# Building a Binder for an Actinoplanes Ig-Fold Domain

The target is the Ig-fold domain-containing protein annotated as an exo-beta-D-glucosaminidase, from Actinoplanes consettensis.

Target sequence: MPRTRLTVSFDASSVATVTNRGSVVAPLVRLALRDGKGNRVLPATYDDNYFWLLPDESRKVAFTWPKRLGRPRGLTVTAEAYNS

Starting binder sequence: GIYELSDSERPIFQFNALKKFVKKGFDESKFDSKEEIKEAFKSINFQPEDFVDPKTGKPLPLNKKEIDEHIEEFLESKSLSSLKRQIRLFKAAL

Predicted structure:
Amino acid sequence: MPRTRLTVSFDASSVATVTNRGSVVAPLVRLALRDGKGNRVLPATYDDNYFWLLPDESRKVAFTWPKRLGRPRGLTVTAEAYNS
Amino acid sequence: GIYELSDSERPIFQFNALKKFVKKGFDESKFDSKEEIKEAFKSINFQPEDFVDPKTGKPLPLNKKEIDEHIEEFLESKSLSSLKRQIRLFKAAL
């Protein structure tokens, strides 16, 4: 299966926008919320995950995490497709 | 206990389940409920050899019972329209 490339933006509203920048479909896109060291933030809740993106398609995904963590510095979102 | 798929293994499992399903040639436009999709999946004899991790070349460590449970989890996690879309898009990508 040809490879594709995803881009992710993640903003102060806790919403990630993932976009398929390639020319082929991106199957089963997996998002992960990470701290400044790259470690998974757990537990975390996603309103969608493991979805498919057509070329140039974007999807917005909201994240939640335990309020006792506050908003750690350096929060990022990573995205990987089956073919990325 | 029952083997749980990691976050990286789950896409491998779902991709290969869809792959075998699509190869059976079902017309997804004719499914009117998730129960019909579930029955179609039940007609497929999934085997551990269907779920090879492309990075290791080895099957995921699942027995037949665990495969059946993860198929059910996959189907329950998605809406009818999402499942039909994934089937349609998989066919187009082949």

Every structure and every binding effect here is computed, not measured, and would need experiments to confirm it.

## Helix 1 over Met1, Leu28 and Tyr82

We begin with the variant Phe15His, compared with the parent, meaning the best design so far; for now that is the starting design. In the presence of Phe15His, predicted binding to the target appears diminished, and the parent stays. Phe15 sits on the binder's helix 1, where it packs against the target's Met1, Leu28 and Tyr82. With His15 the model finds no placement it trusts, so there are no new contacts to read. A plausible reason is that histidine is smaller and more polar than phenylalanine, a poorer match for a largely nonpolar patch.

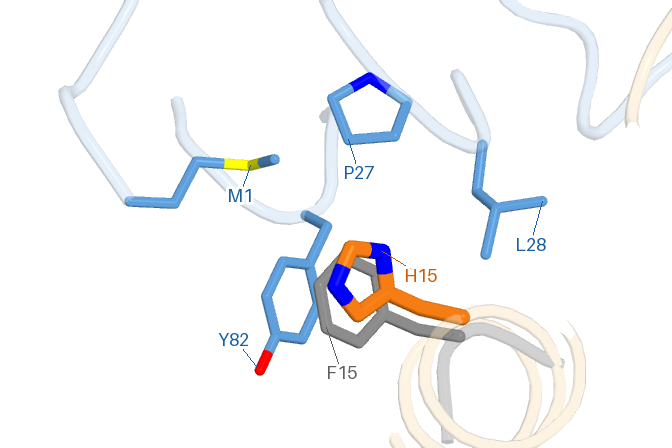
Close-up of Phe15His, with the old side chain in gray, the new one in orange, and the target's Met1, Pro27, Leu28 and Tyr82 in blue. Dashes in these pictures mark polar contacts in a single prediction; the text follows the consensus of the predictions, so the two can differ.

The next variant is Phe15Tyr, at the same position. Its effect is predicted to be neutral for binding, or close to it, so the parent keeps Phe15. Tyr15 packs on the same three target residues, Met1, Leu28 and Tyr82. Tyrosine keeps the aromatic ring and adds a hydroxyl, and the likely reading is that the ring does most of the work here.

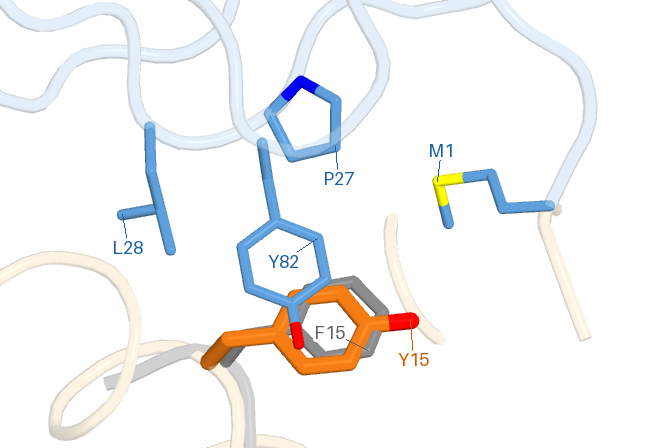
Close-up of Phe15Tyr, with the target's Met1, Pro27, Leu28 and Tyr82.

Now a double variant, Phe15Val + Phe90Val. The outcome: it is predicted to destabilize the complex with the target, and neither mutation is kept. In the parent, Phe15 covers the Met1, Leu28 and Tyr82 patch, while Phe90, on the binder's helix 4, packs on the target's Trp52. The model cannot settle on a pose for the variant. Both mutations swap an aromatic ring for a smaller side chain, which probably leaves less nonpolar surface to bury, but the pair doesn't tell us which loss matters more.

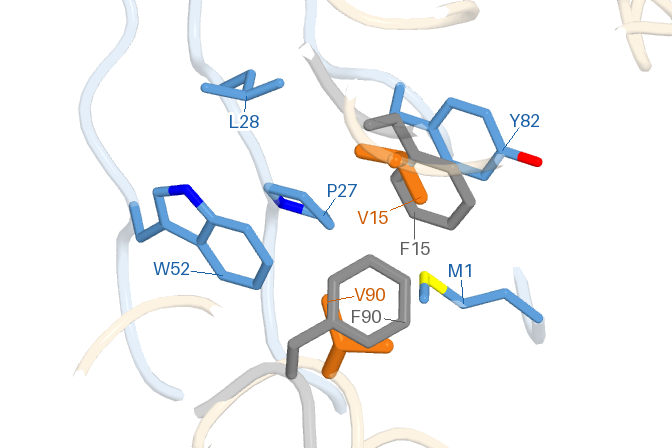
Close-up of Phe15Val + Phe90Val, with the target's Met1, Pro27, Leu28, Trp52 and Tyr82.

## Helix 1 beside the target's arginines

We stay on helix 1 for Asp7Gly + Ser8Ala + Ile12Phe. With these three in place, binding to the target appears diminished in the prediction, and the parent is unchanged. Asp7 makes a backbone hydrogen bond to the target's Arg30, packs on it, and forms a salt bridge with the target's Arg40. Ser8 only grazes Arg30, and Ile12 only grazes Tyr82. The variant has no reliable modelled pose. Glycine has no charge to offer an arginine, so losing Asp7 is a reasonable suspect, though three mutations made together can't be separated.

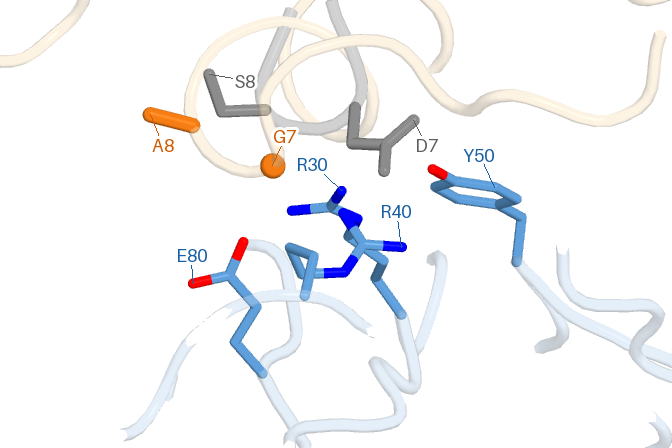
Close-up of Asp7Gly + Ser8Ala, with the target's Arg30, Arg40, Tyr50 and Glu80.

The next variant is Asp7Glu + Gln14Met. Its effect is predicted to be favorable for binding, so both mutations are carried forward and this becomes the parent. Glu7 keeps the backbone hydrogen bond to Arg30 and the salt bridge with Arg40, and adds a salt bridge with Arg30. Further along helix 1, Gln14 packs on the target's Leu28; Met14 packs on Leu28 and Tyr50. Keeping the negative charge among arginines, and trading a polar side chain for a nonpolar one beside Leu28, both fit the result, but we can't divide the credit.

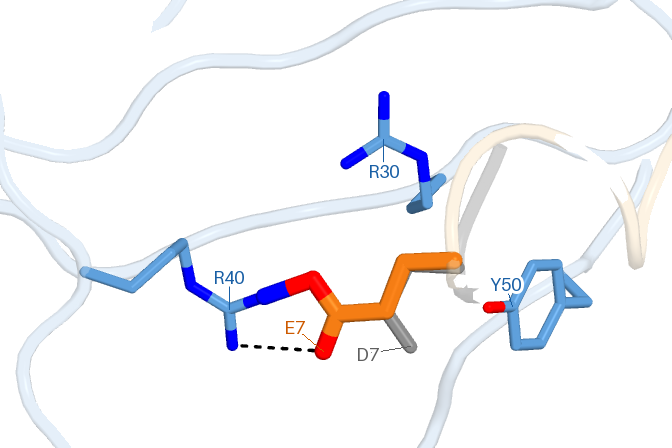
Close-up of Asp7Glu, with the target's Arg30, Arg40 and Tyr50.

## Phe15, and helix 4 at Trp52

Next comes Phe15Ser + Gln86Ser. The outcome: this pair is predicted to destabilize the complex strongly, and the parent stands. Phe15 is the ring over Met1, Leu28 and Tyr82. Gln86, on helix 4, hydrogen-bonds to the target's Trp52 and packs on it. Again no trustworthy pose emerges. Serine is small and polar, a likely mismatch for the patch under Phe15, but the pair alone can't say which position is responsible.

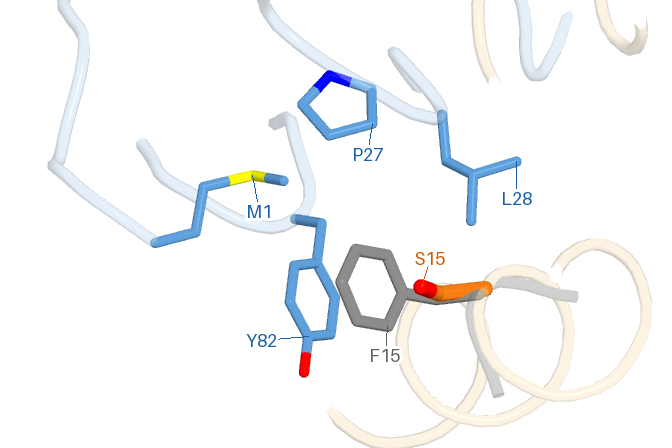
Close-up of Phe15Ser, with the target's Met1, Pro27, Leu28 and Tyr82.

So here is Gln86Ser by itself. In its presence, predicted binding to the target appears essentially unaffected, and the parent keeps Gln86. Ser86 still hydrogen-bonds to Trp52 and packs on it, while the binder's Pro11 loses its packing on Leu28 and Tyr50. Set beside the previous variant, this suggests the large loss there depends on Phe15Ser, alone or in combination with Gln86Ser.

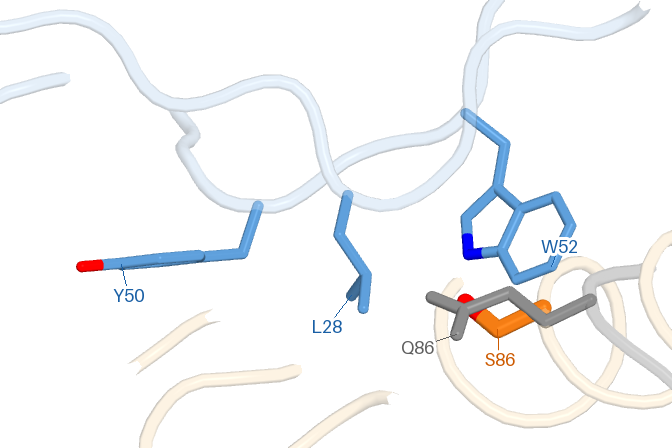
Close-up of Gln86Ser, with the target's Leu28, Tyr50 and Trp52.

Also on helix 4, we try Ser82Thr. Its effect is predicted to be unfavorable for binding, and the parent keeps Ser82. This one is a puzzle: Ser82 has no lasting contact with the target, and Thr82 comes without a pose we can rely on. The contacts don't explain the result.

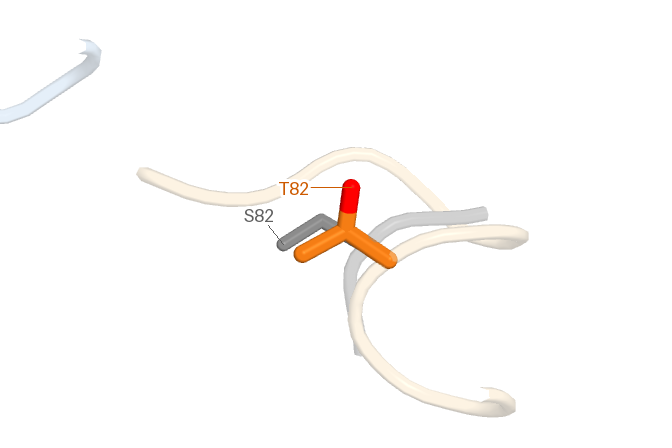
Close-up of Ser82Thr, with no target residue near enough to be drawn.

The next variant pairs the two ends of the binder: Ser8Arg + Ala93Leu. The outcome: it is predicted to stabilize the complex with the target, and both mutations enter the parent. Ala93, near the end of helix 4, only skims the target's Met1 and Val25; Leu93 packs on Met1 and Trp52. Arg8 has no steady contact of its own. Elsewhere, Glu7 gains a salt bridge with the target's Arg34, Gln86 gains a hydrogen bond to the backbone of Tyr50, and Pro11 loses Tyr50. The larger nonpolar side chain at 93 offers a likely reason, but Arg8 can't be ruled out as a contributor.

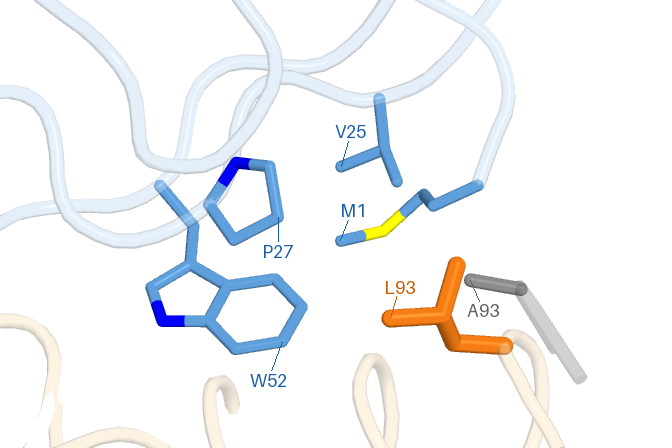
Close-up of Ala93Leu, with the target's Met1, Val25, Pro27 and Trp52.

## The middle of helix 1

Back on helix 1, the variant is Pro11Ile. In its presence, predicted binding to the target appears enhanced, and Ile11 joins the parent. Pro11 has only glancing contact with Leu28, Arg30, Tyr50 and Tyr82. Ile11 packs on Arg30, Tyr50, Glu80, Ala81 and Tyr82, and nearby Phe15 also picks up the target's Pro27. This is a single mutation, so the gain belongs to it, probably because isoleucine puts a larger nonpolar side chain against this surface.

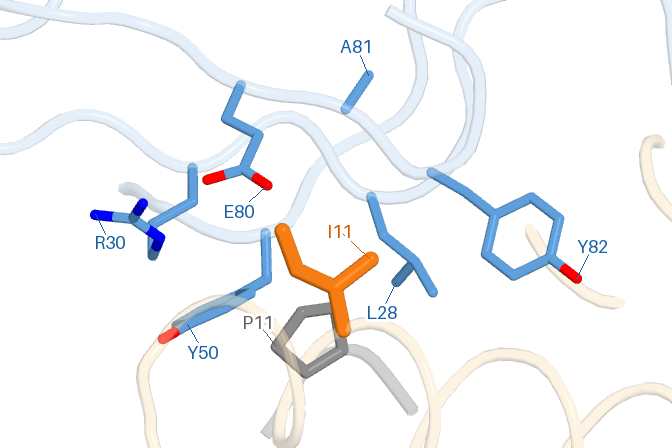
Close-up of Pro11Ile, with the target's Leu28, Arg30, Tyr50, Glu80, Ala81 and Tyr82.

With that parent, we return to Phe15His. Its effect is predicted to be strongly unfavorable for binding, and Phe15 stays. In this parent, Phe15 packs on Met1, Pro27, Leu28 and Tyr82. His15 once more leaves the model without a dependable pose. The same inference holds as before: a smaller, more polar ring suits this patch poorly.

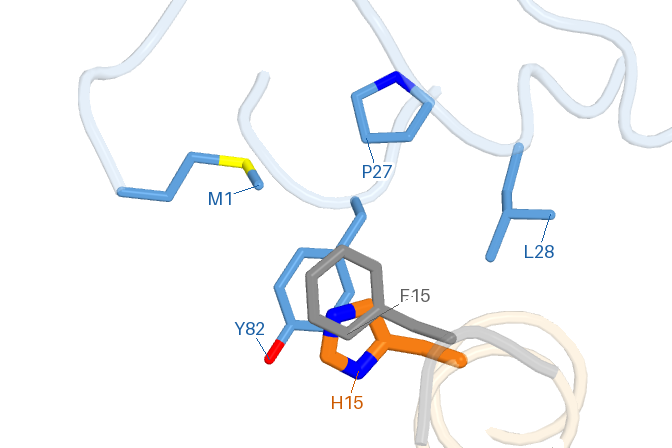
Close-up of Phe15His in the newer parent, with the target's Met1, Pro27, Leu28 and Tyr82.

## Helix 3, and the far end of helix 4

On helix 3 we try Phe74Ile. The outcome: it is predicted to destabilize the complex by a large margin, and the parent keeps Phe74. Neither Phe74 nor Ile74 holds a steady contact with the target, so the effect must be indirect. Lys78 loses its salt bridge with the target's Asp48 and its hydrogen bond to the backbone of Tyr50, and Arg85 loses its hydrogen bond to the backbone of Trp52. Arg8 gains packing on Glu80, and Phe90 on Leu28. The lost polar contacts may account for part of the drop, but the contacts don't show how position 74 causes it.

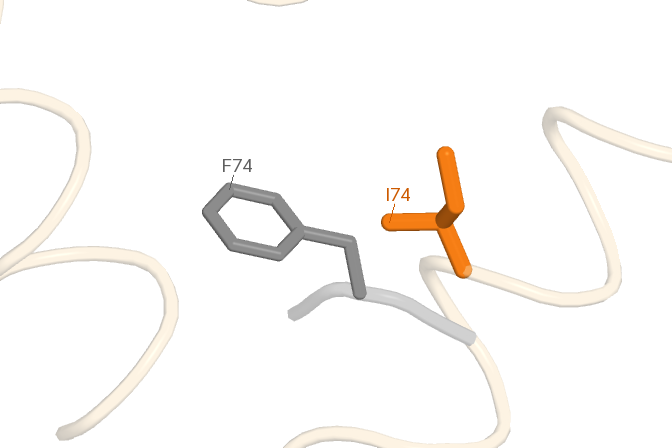
Close-up of Phe74Ile, with no target residue near enough to be drawn.

At the end of helix 4, the variant is Leu93Tyr. With it, predicted binding to the target appears about unaffected, and Leu93 remains. Leu93 packs on Met1 and Trp52; Tyr93 packs on Trp52 and the target's Leu54. Arg8 gains Glu80 and the binder's Pro54 gains Tyr82, but the binder's Lys55 now sits near the target's Arg3, a like charge. Ile11 loses Ala81, and Lys78 loses Asp48 and the backbone of Asn49. Gains and losses plausibly cancel.

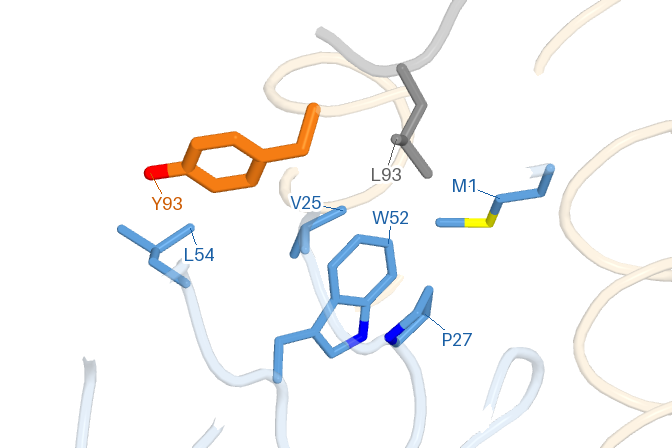
Close-up of Leu93Tyr, with the target's Met1, Val25, Pro27, Trp52 and Leu54.

One position we have met only in a pair now changes alone: Phe90Met. Its effect is predicted to be favorable for binding, and Met90 goes into the parent. Phe90 packs on Trp52, and so does Met90. Both are large and nonpolar, which explains why the contact survives, but not why methionine does better.

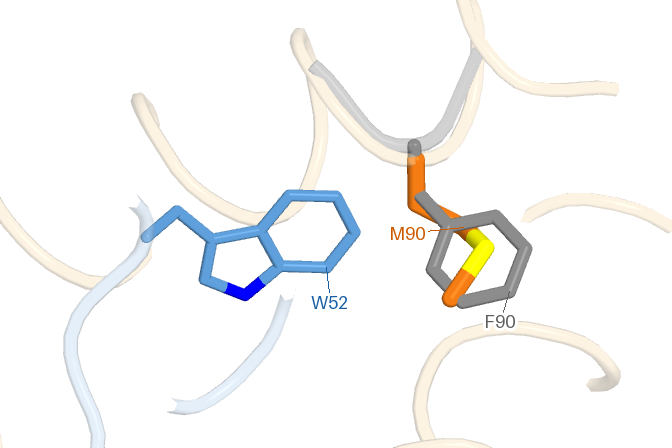
Close-up of Phe90Met, with the target's Trp52.

## The loop at Asp48, Asn49 and Tyr50

Helix 3 and the loop after it change together in Phe74Ile + Ser77Gln + Lys78Met. The outcome: the trio is predicted to stabilize the complex with the target, and all three mutations are carried forward. Ile74 now packs on Tyr50. Gln77, where serine had no steady contact, hydrogen-bonds to Asn49 through both backbone and side chain, and packs on Tyr50. Met78 gives up Lys78's salt bridge with Asp48 and its backbone hydrogen bonds, but keeps packing on Tyr50, while the binder's Ser79 gains hydrogen bonds to Asp48. There are costs: Glu7 loses Arg40, Ile11 loses Tyr50, and Arg10 comes close to Arg30, a like charge. The new contacts around Asn49 and Tyr50 probably outweigh these. Phe74Ile alone looked very poor, but in a parent that still had Phe90, so its value appears to depend on its surroundings.

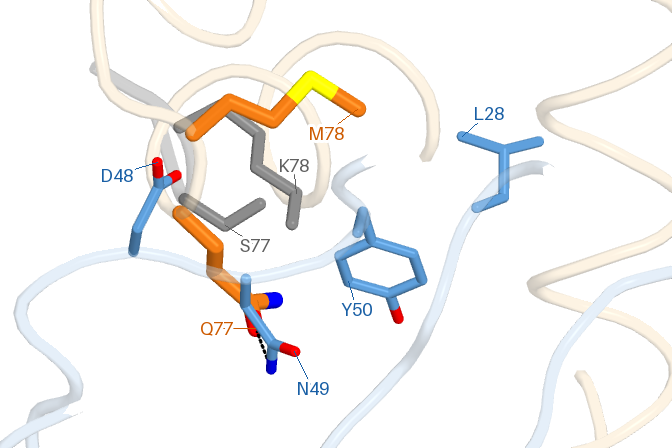
Close-up of Ser77Gln + Lys78Met, the old binder laid onto the new pose, with the target's Leu28, Asp48, Asn49 and Tyr50.

From this parent comes Glu7Asp + Arg10Val + Ser79Glu. With all three, predicted binding to the target appears roughly unaffected, and none is kept. Asp7 holds the salt bridges with Arg30 and Arg34 but loses its packing on Arg30. Val10 removes the like charge and packs on Arg30. Glu79 keeps the backbone hydrogen bond to Asp48 and packs there, though it brings a negative charge to a negative residue. Phe15 regains Met1. These effects may offset one another, but the trio can't show it.

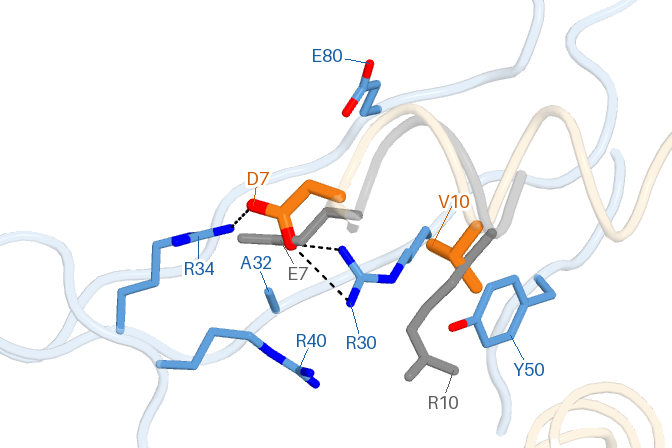
Close-up of Glu7Asp + Arg10Val, with the target's Arg30, Ala32, Arg34, Arg40, Tyr50 and Glu80.

## What this target wants from a binder

The best design overall is therefore the parent carrying Ile74, Gln77 and Met78 along with the earlier gains, and it is predicted to bind far better than the starting design.

Final binder sequence: GIYELSERERIIFMFNALKKFVKKGFDESKFDSKEEIKEAFKSINFQPEDFVDPKTGKPLPLNKKEIDEHIEEILEQMSLSSLKRQIRLMKALL

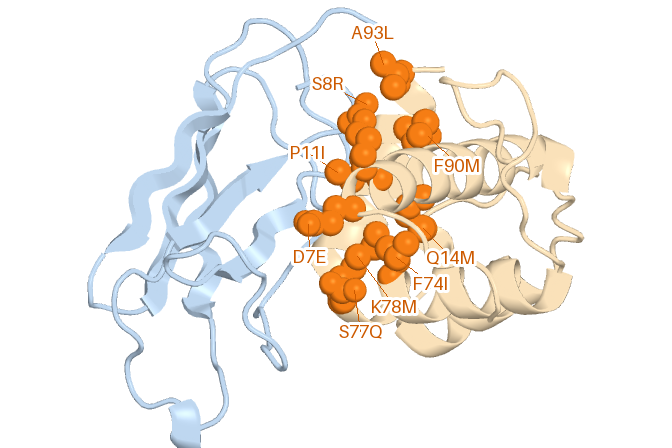
The whole final complex, target in pale blue and binder in pale orange, with the side chains that differ from the start as orange spheres.

The predictions favor an aromatic side chain at position 15, over Leu28 and Tyr82. Phenylalanine and tyrosine do about equally well, histidine fails twice, and valine and serine appear only in losing pairs. Beside it, a nonpolar isoleucine at 11 is favored over proline, and methionine at 14 is promising, though tested only alongside Glu7.

Facing Arg30 and Arg34, they favor an acid at position 7. Glutamate and aspartate both form salt bridges there, and neither has been compared alone. Arg8 ends up paired with the target's Glu80, but its own share of the gain is unproven.

Around Trp52, they favor nonpolar bulk: methionine at 90 over phenylalanine, and leucine at 93, where tyrosine does about as well. Position 86 tolerates glutamine or serine. Arg85, never varied, holds a salt bridge with the target's Glu57 and is sensible to leave alone.

At Asn49 and Tyr50, Ile74, Gln77 and Met78 are favored as a set, not as separate recommendations. What the predictions advise against is a small or polar replacement for Phe15, Ile74 without its partners, and the assumption that a residue far from the target, such as Ser82, is free to change.